# A nanobody against a bacterial CMP/dCMP deaminase

The target is a bacterial zinc-binding CMP/dCMP deaminase.

Target sequence: MDNIIFMLAALAQSRKALPECLPNPPVGCVNVDVQEIVAQGYTQVPGKHHAEADALKRIQGKGFNFLKMYVTLEPCSFHGRTPACALAIAEDCRIHEIYVSILDPDPRNNGQGLDILRKAGKTVYVGLCANEVNTFLNQYLLR

Starting nanobody, numbered sequentially: QVQLQESGGGLVQAGGSLRLSCAASGNTYSIKDLGWYRQAPGKEREFVAAILGIDRTYYADSVKGRFTISRDNAKNTVYLQMNSLKPEDTAVYYCASGYDGYWGQGTQVTVSS

In silico complex, binder last:
Amino acid sequence: MDNIIFMLAALAQSRKALPECLPNPPVGCVNVDVQEIVAQGYTQVPGKHHAEADALKRIQGKGFNFLKMYVTLEPCSFHGRTPACALAIAEDCRIHEIYVSILDPDPRNNGQGLDILRKAGKTVYVGLCANEVNTFLNQYLLR
Amino acid sequence: QVQLQESGGGLVQAGGSLRLSCAASGNTYSIKDLGWYRQAPGKEREFVAAILGIDRTYYADSVKGRFTISRDNAKNTVYLQMNSLKPEDTAVYYCASGYDGYWGQGTQVTVSS
């Protein structure tokens, strides 16, 4: 129940990304401490932060013992002008659980983001609110 | 890395047409998800159009029905066909790759009344 609320909050964040995030998919992310959203992010213009990096920036320098991350699309495993989000999450000791709604079908990612997170010892759940998120997100995904 | 080069800008009278090109070099994956932006003097850069995958296209409301984005995979190039141009379309036009986050240098479009 609480997980659904937080993923739908991430979905609400993702809607703010349009149209400026294009051609990148509109992604949303929230970080939760216990039952409180402590950071939110969404996909910025090309060359700026992805949703996860945007949310992490907002809690830079803050201490947390156990964060849950909710993100509407699988964190990226490849880099461009910015480091891959999956690597940044993997290296953040504060984040222990990641809820991902949609696997990224982009051939450059396509499960590799999940692999990075799991190899780093993170607990990763996939499919939360997939129908609701996919109704919005699917039209923007690269296949 | 990826380099994007815009061309096709220039001076045109209102009601006229121009075709902008964005040629990508380096990683050919970069033209699969590519967008056009523009920036008029004293204004913030704004979204114009994007092409995703094979045929999905998106347009800002201000250009729908007048502008068409397309891609030629053989030439590794994305085009922006701009018809029925208005003075309000005067700007520097930029192309940008998606996940890679690279921007071109821009090409000036000036529409005279």

All structures and changes in binding described here come from prediction, not experiment.

## CDR3 and CDR2

Round 1 introduces L52Y + R56V + G98H + Y99I, which is predicted to weaken binding greatly. Originally, the binder's Leu52 and Arg56 meet the target around Tyr140, while its Gly98 and Tyr99 form backbone hydrogen bonds to target Asn24. The variant cannot be placed reliably, so no single cause emerges, and the starting design remains the parent sequence.

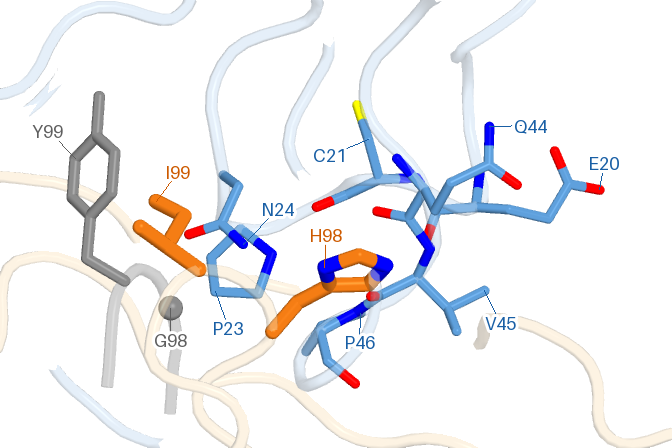
Y99I and G98H laid onto the parent's pose near target Pro23 and Asn24, with old side chains gray, new ones orange and target residues blue. Dashes in these pictures mark polar contacts in a single prediction; the text counts only contacts that most of the models share.

Round 2, Y99R, is predicted to improve binding. Tyrosine at this CDR3 position lies against the target's His50, Phe78 and Arg108. Arginine keeps the latter two contacts and the backbone bond, reaches target Pro25, and forms salt bridges with target Asp104 and Asp106. Its long stem and positive tip probably suit a site that is both hydrophobic and acidic. This variant becomes the parent sequence.

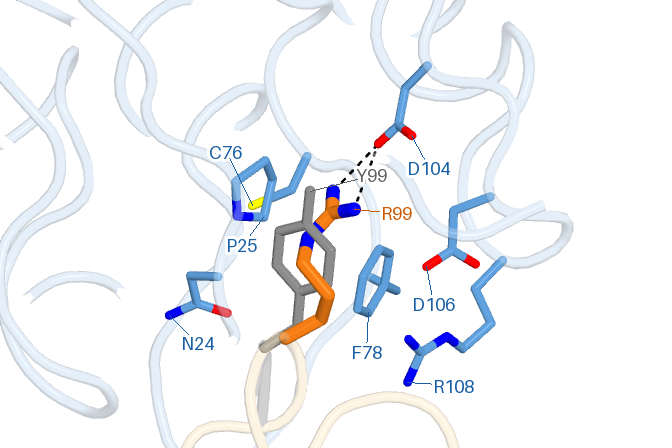
Y99R among target Pro25, Phe78, Asp104 and Asp106.

In round 3, D100N leaves predicted binding about the same. A salt bridge to target Arg108 becomes a hydrogen bond, and the backbone bond to target Arg81 survives. The charge appears dispensable, but the parent sequence keeps Asp100.

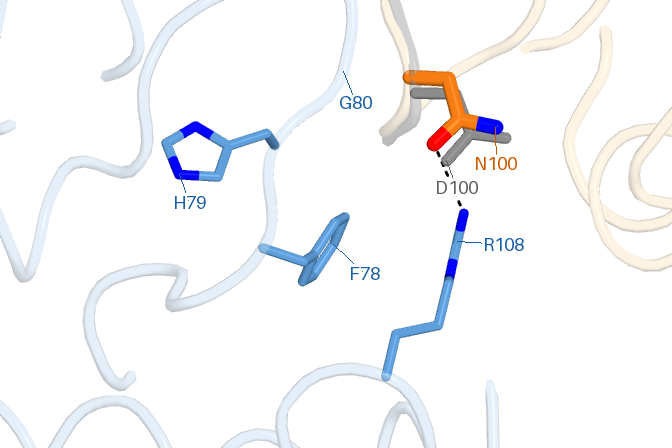
D100N near target Gly80 and Arg108.

Round 4, Y58Q in CDR2, comes out level in the prediction and is not kept. Glutamine still touches target Leu22 but gives up tyrosine's contact with target Tyr140 and hydrogen bond to the Gln139 backbone. The contacts do not explain why this costs so little.

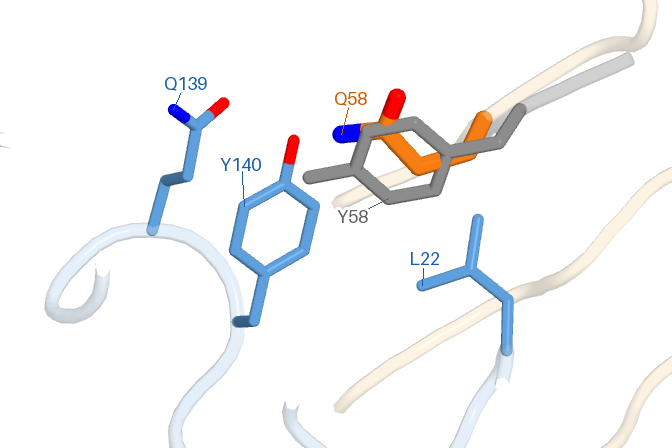
Y58Q beside target Leu22, Gln139 and Tyr140.

Round 5 combines G35V + Y58T + R99L + Y102M and falls far behind in the prediction. No dependable pose emerges. Leucine cannot form the salt bridges of binder Arg99, a plausible cost, although the other mutations may contribute. The parent sequence stands.

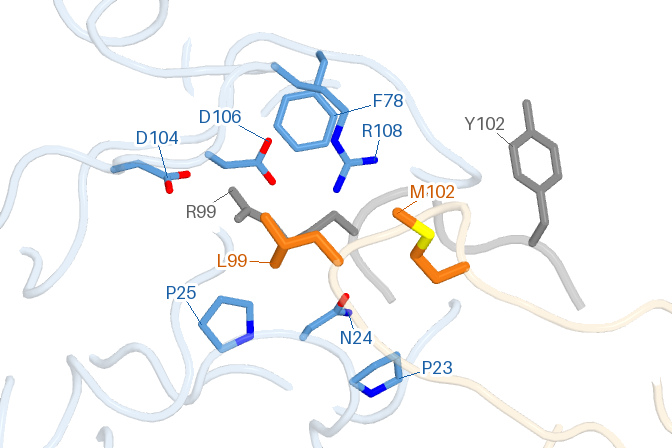
R99L and Y102M, with target Phe78, Asp104 and Asp106.

## CDR1 and the neighboring loops

With K32R + G101D, round 6 is predicted to bind better. Both original residues only graze the target. In CDR1, Arg32 now rests against target Leu142 and hydrogen-bonds to the Arg143 backbone. In CDR3, Asp101 bonds to the target's Gly47 backbone and contacts its Arg81 and Thr82. Longer polar side chains seem to bridge gaps, though their contributions cannot be separated. Both enter the parent sequence.

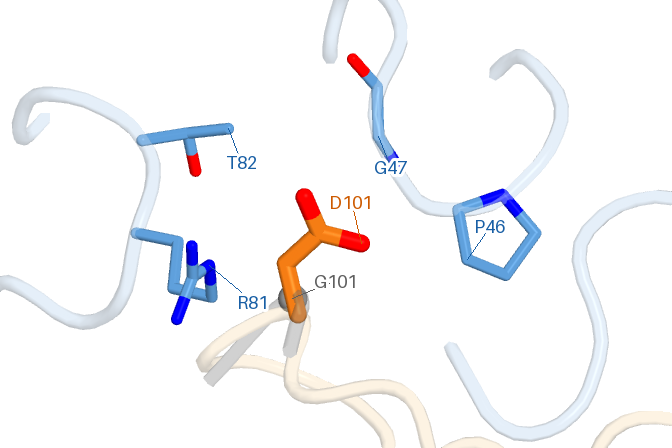
G101D beside target Gly47, Arg81 and Thr82.

Round 7, D33N, is predicted to impair binding and is discarded. Like aspartate, asparagine only brushes target Pro23 and Leu142, now with Tyr140 as well. Binder Phe47 loses contact with target Glu20, but these small shifts offer no clear explanation.

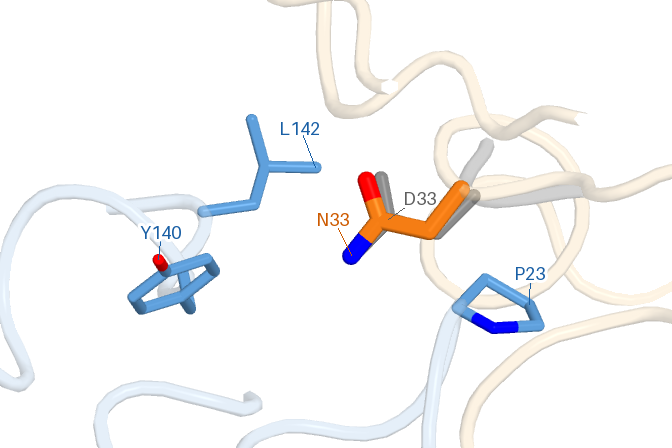
D33N near target Pro23, Tyr140 and Leu142.

Round 8, Y29K + A96M + S97Y + D101E, is predicted to bind much worse. Binder Met96 gains contact with target Pro23 and Pro46, and Glu101 bonds to target Asn24. However, Lys29 abandons the target's Pro107, Arg108 and Leu142, which tyrosine covered, and Tyr97 finds no lasting partner. Binder Arg99 also loses its backbone bond to Asn24. These losses may outweigh the gains, and the set is dropped.

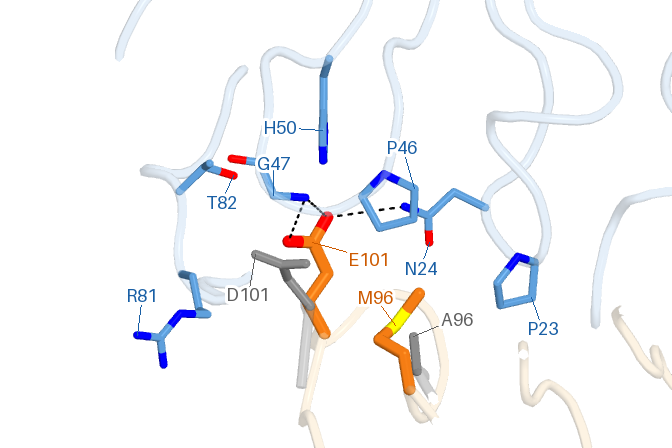
D101E and A96M near target Pro23, Asn24, Pro46 and Gly47.

In round 9, G53R comes out far behind in the prediction and is rejected. Glycine at this CDR2 position has no stable target contact, and arginine merely skims target Arg143, while binder Tyr29 loses target Leu142. A positive charge approaching another without compensating bonds may be costly.

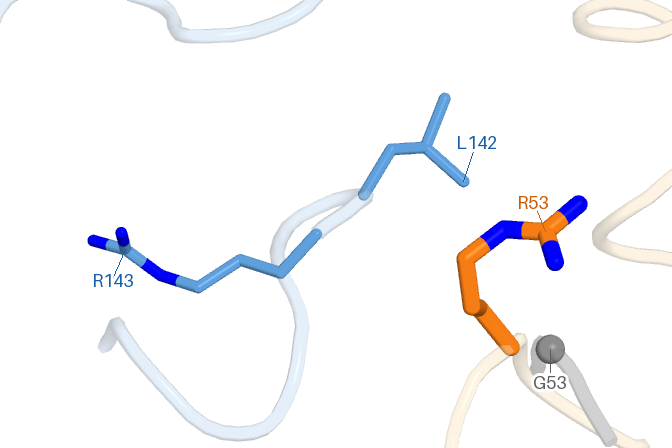
G53R near target Leu142 and Arg143.

Round 10, R99H, is predicted to weaken binding. Histidine retains the target's Asn24 and Phe78 but loses Pro25 and the salt bridges to Asp104 and Asp106. Being shorter and mostly uncharged, it probably cannot serve this acidic site, so Arg99 stays.

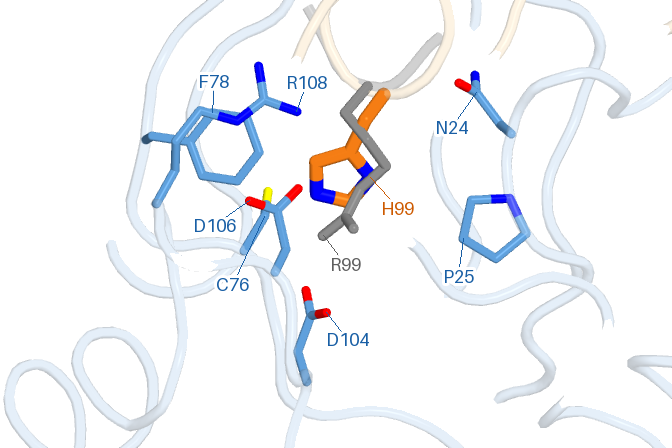
R99H with target Phe78, Asp104 and Asp106.

Round 11 brings Y29A + R56Q + Y58F + S97N and is predicted to impair binding severely. Binder Gln56 preserves a bond to the target's Gln139 backbone, and Phe58 keeps the ring contacts but loses tyrosine's hydrogen bond. Ala29 and Asn97 hold no stable contact. As in round 8, removing the ring at 29 is a suspect, though not an isolated one. The parent sequence is unchanged.

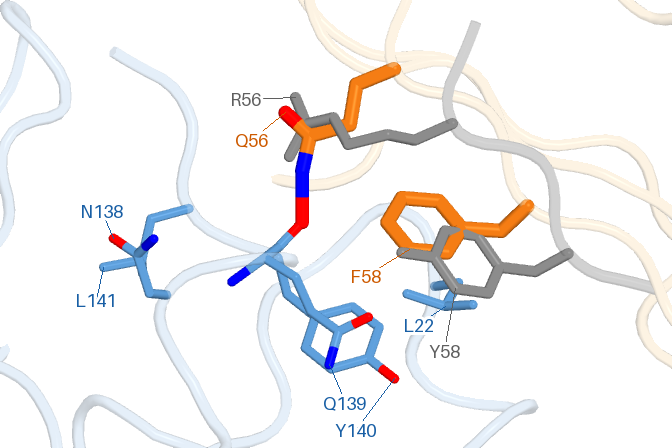
Y58F and R56Q near target Leu22, Gln139 and Tyr140.

Round 12, Y29F + S30G + D33N + G53R, is predicted to strengthen binding and becomes the parent sequence. Binder Phe29 keeps target Pro107 and Leu142 and adds Asp106 and Arg143, while Gly30 gives up serine's bond to target Arg108. Binder Asn33 now hydrogen-bonds to the backbone of target Pro23 and Tyr140. Binder Arg53 does likewise with target Asn138 and Leu141, despite the nearby positive charge of Arg143.

D33N and G53R each came out behind alone, when neither made these bonds. Perhaps the changes at 29 and 30 let the loops settle differently, or the two mutations support each other. The gain belongs to the combination.

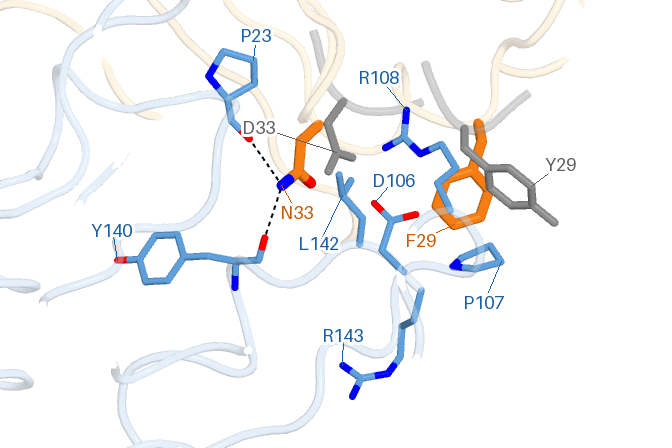
Y29F and D33N near target Pro23, Pro107, Tyr140 and Leu142.

## The loops around target Pro23 and Tyr140

Round 13, G98A, makes little difference to predicted binding and is not retained. The added methyl group meets target Pro23 and Leu142, and the backbone bond to target Arg108 persists. Binder Arg53 loses its bond to target Asn138, possibly offsetting the gain.

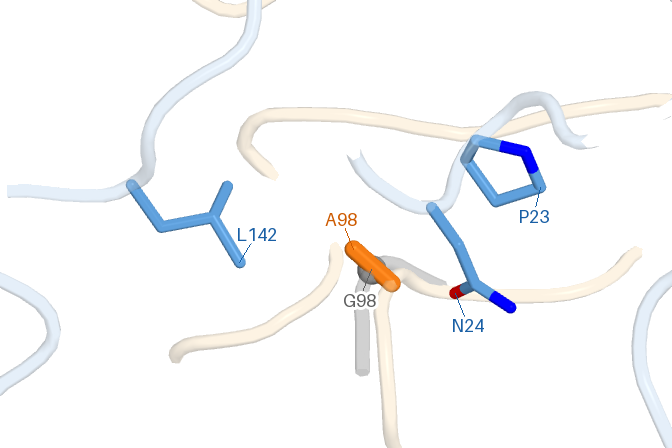
G98A beside target Pro23, Asn24 and Leu142.

The L52R + Y58R variant of round 14 is predicted to bind far worse and is set aside, with no reliable pose. Both original side chains lie against target Tyr140, and Tyr58 also covers target Leu22. Since glutamine was tolerated at 58 in an earlier parent, the trouble may be the added positive charge or the loss of Leu52.

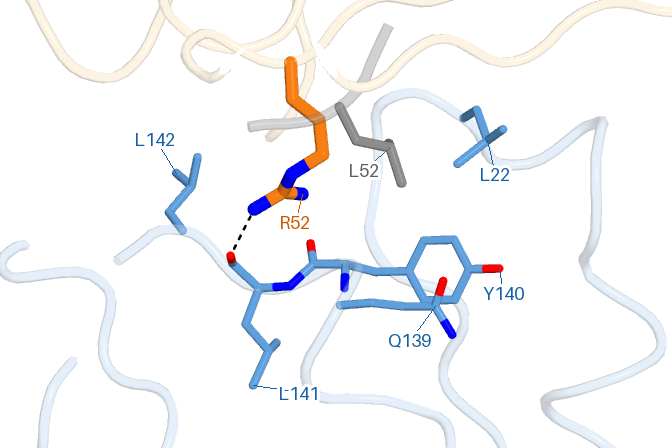
L52R near target Gln139 and Tyr140.

Round 15, S97H + G98L + D100P + D101P, lands far behind in the prediction and is also dropped. In the parent sequence, this stretch of CDR3 bonds to target Arg108 and Arg81. Prolines restrict the backbone and lack its hydrogen-bond donor, so they may distort the loop, but the pose is too uncertain to tell.

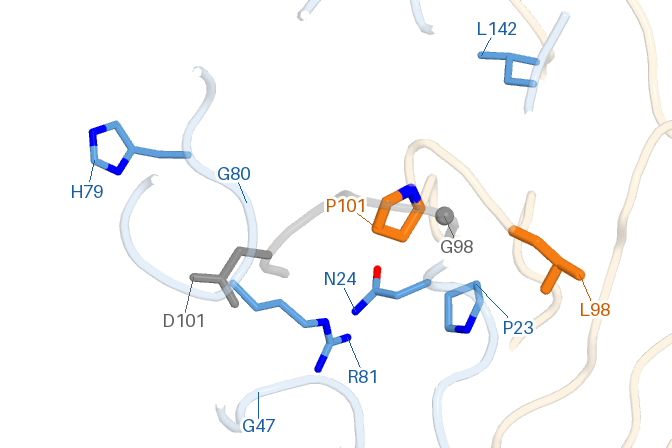
G98L and D101P with target Pro23, Asn24 and Arg81.

In round 16, N33R + R53S + G98A + R99Y is predicted to weaken binding sharply. Binder Arg33 keeps asparagine's bonds to the target backbone, and Ala98 touches target Pro23. Ser53, however, loses arginine's hold on the target's C-terminal end, and Tyr99 trades the salt bridge with target Asp104 for a hydrogen bond. Both losses plausibly contribute, and the parent sequence stays.

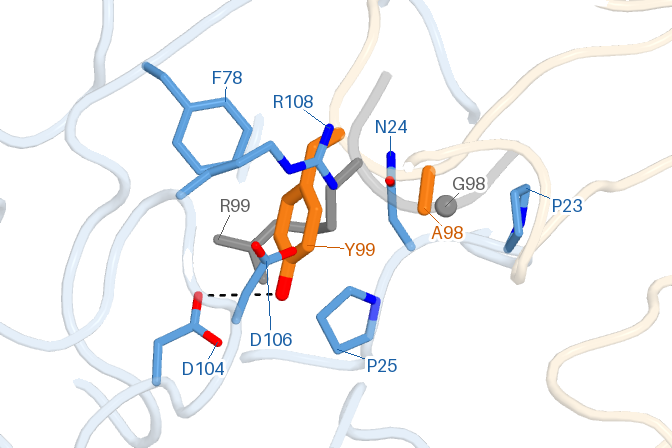
R99Y and G98A near target Pro23, Phe78 and Asp104.

Round 17 tries G30V + G35D + Y58G + R99F, which is predicted to bind much worse and yields no trustworthy pose. It enlarges two glycines close to the target, strips the ring from 58 and removes the charge at 99. Any of these could matter, and none is kept.

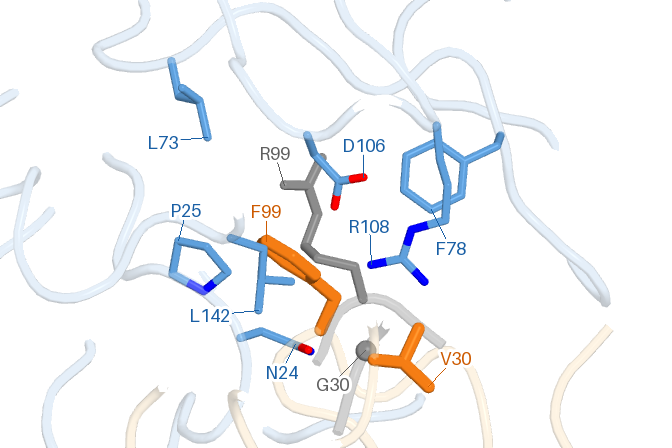
R99F and G30V laid onto the parent's pose near target Phe78, Arg108 and Leu142.

Round 18, N33E + R99Y, is predicted to impair binding heavily and is rejected. Binder Glu33 gains a salt bridge to target Arg108 but forfeits the backbone bonds to Pro23 and Tyr140. Tyr99 again lacks the salt bridge to target Asp104, and binder Phe29 loses target Leu142 and Arg143. The new charge pair apparently cannot make up for these losses.

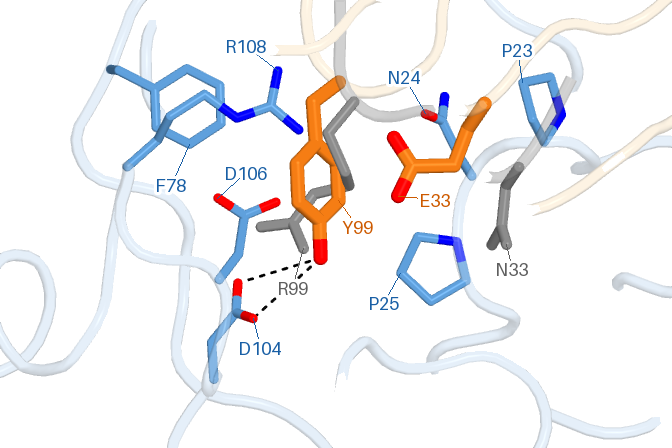
R99Y and N33E near target Pro23, Asp104 and Arg108.

## What the target favors

The best design comes from round 12. It carries Y29F + S30G + K32R + D33N + G53R + Y99R + G101D and is predicted to bind far better than the starting nanobody.

Final sequence: QVQLQESGGGLVQAGGSLRLSCAASGNTFGIRNLGWYRQAPGKEREFVAAILRIDRTYYADSVKGRFTISRDNAKNTVYLQMNSLKPEDTAVYYCASGRDDYWGQGTQVTVSS

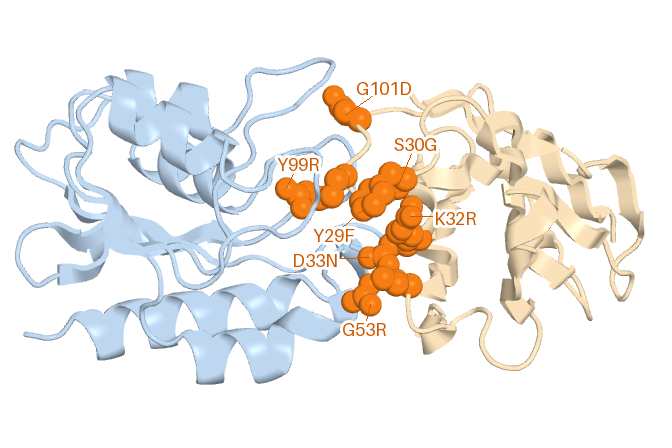
The final complex, with the target pale blue, the binder pale orange and the side chains that differ from the start as orange spheres.

The predictions most clearly favor arginine at binder position 99, where it lies along target Pro25 and Phe78 and pairs with Asp104. They also appear to favor an aromatic ring at 29, over target Pro107 and Leu142, and polar side chains that reach the target's backbone: Arg32 with Asp101, and Asn33 with Arg53 in the company of Phe29 and Gly30.

The binder's Leu52 and Tyr58 cover target Tyr140. Its framework residues Tyr37, Phe47 and Trp103, never varied here, meet target Pro19 to Leu22 and Pro46. Gln58, Ala98 and Asn100 are each tolerated where tested, without predicted gain.

The predictions argue against removing the charge at 99 or introducing Asn33 or Arg53 alone. More tentatively, because these mutations came only in groups, they disfavor losing the ring at 29, placing arginines at 52 and 58, and putting bulky residues or prolines around the CDR3 residues that flank Arg99.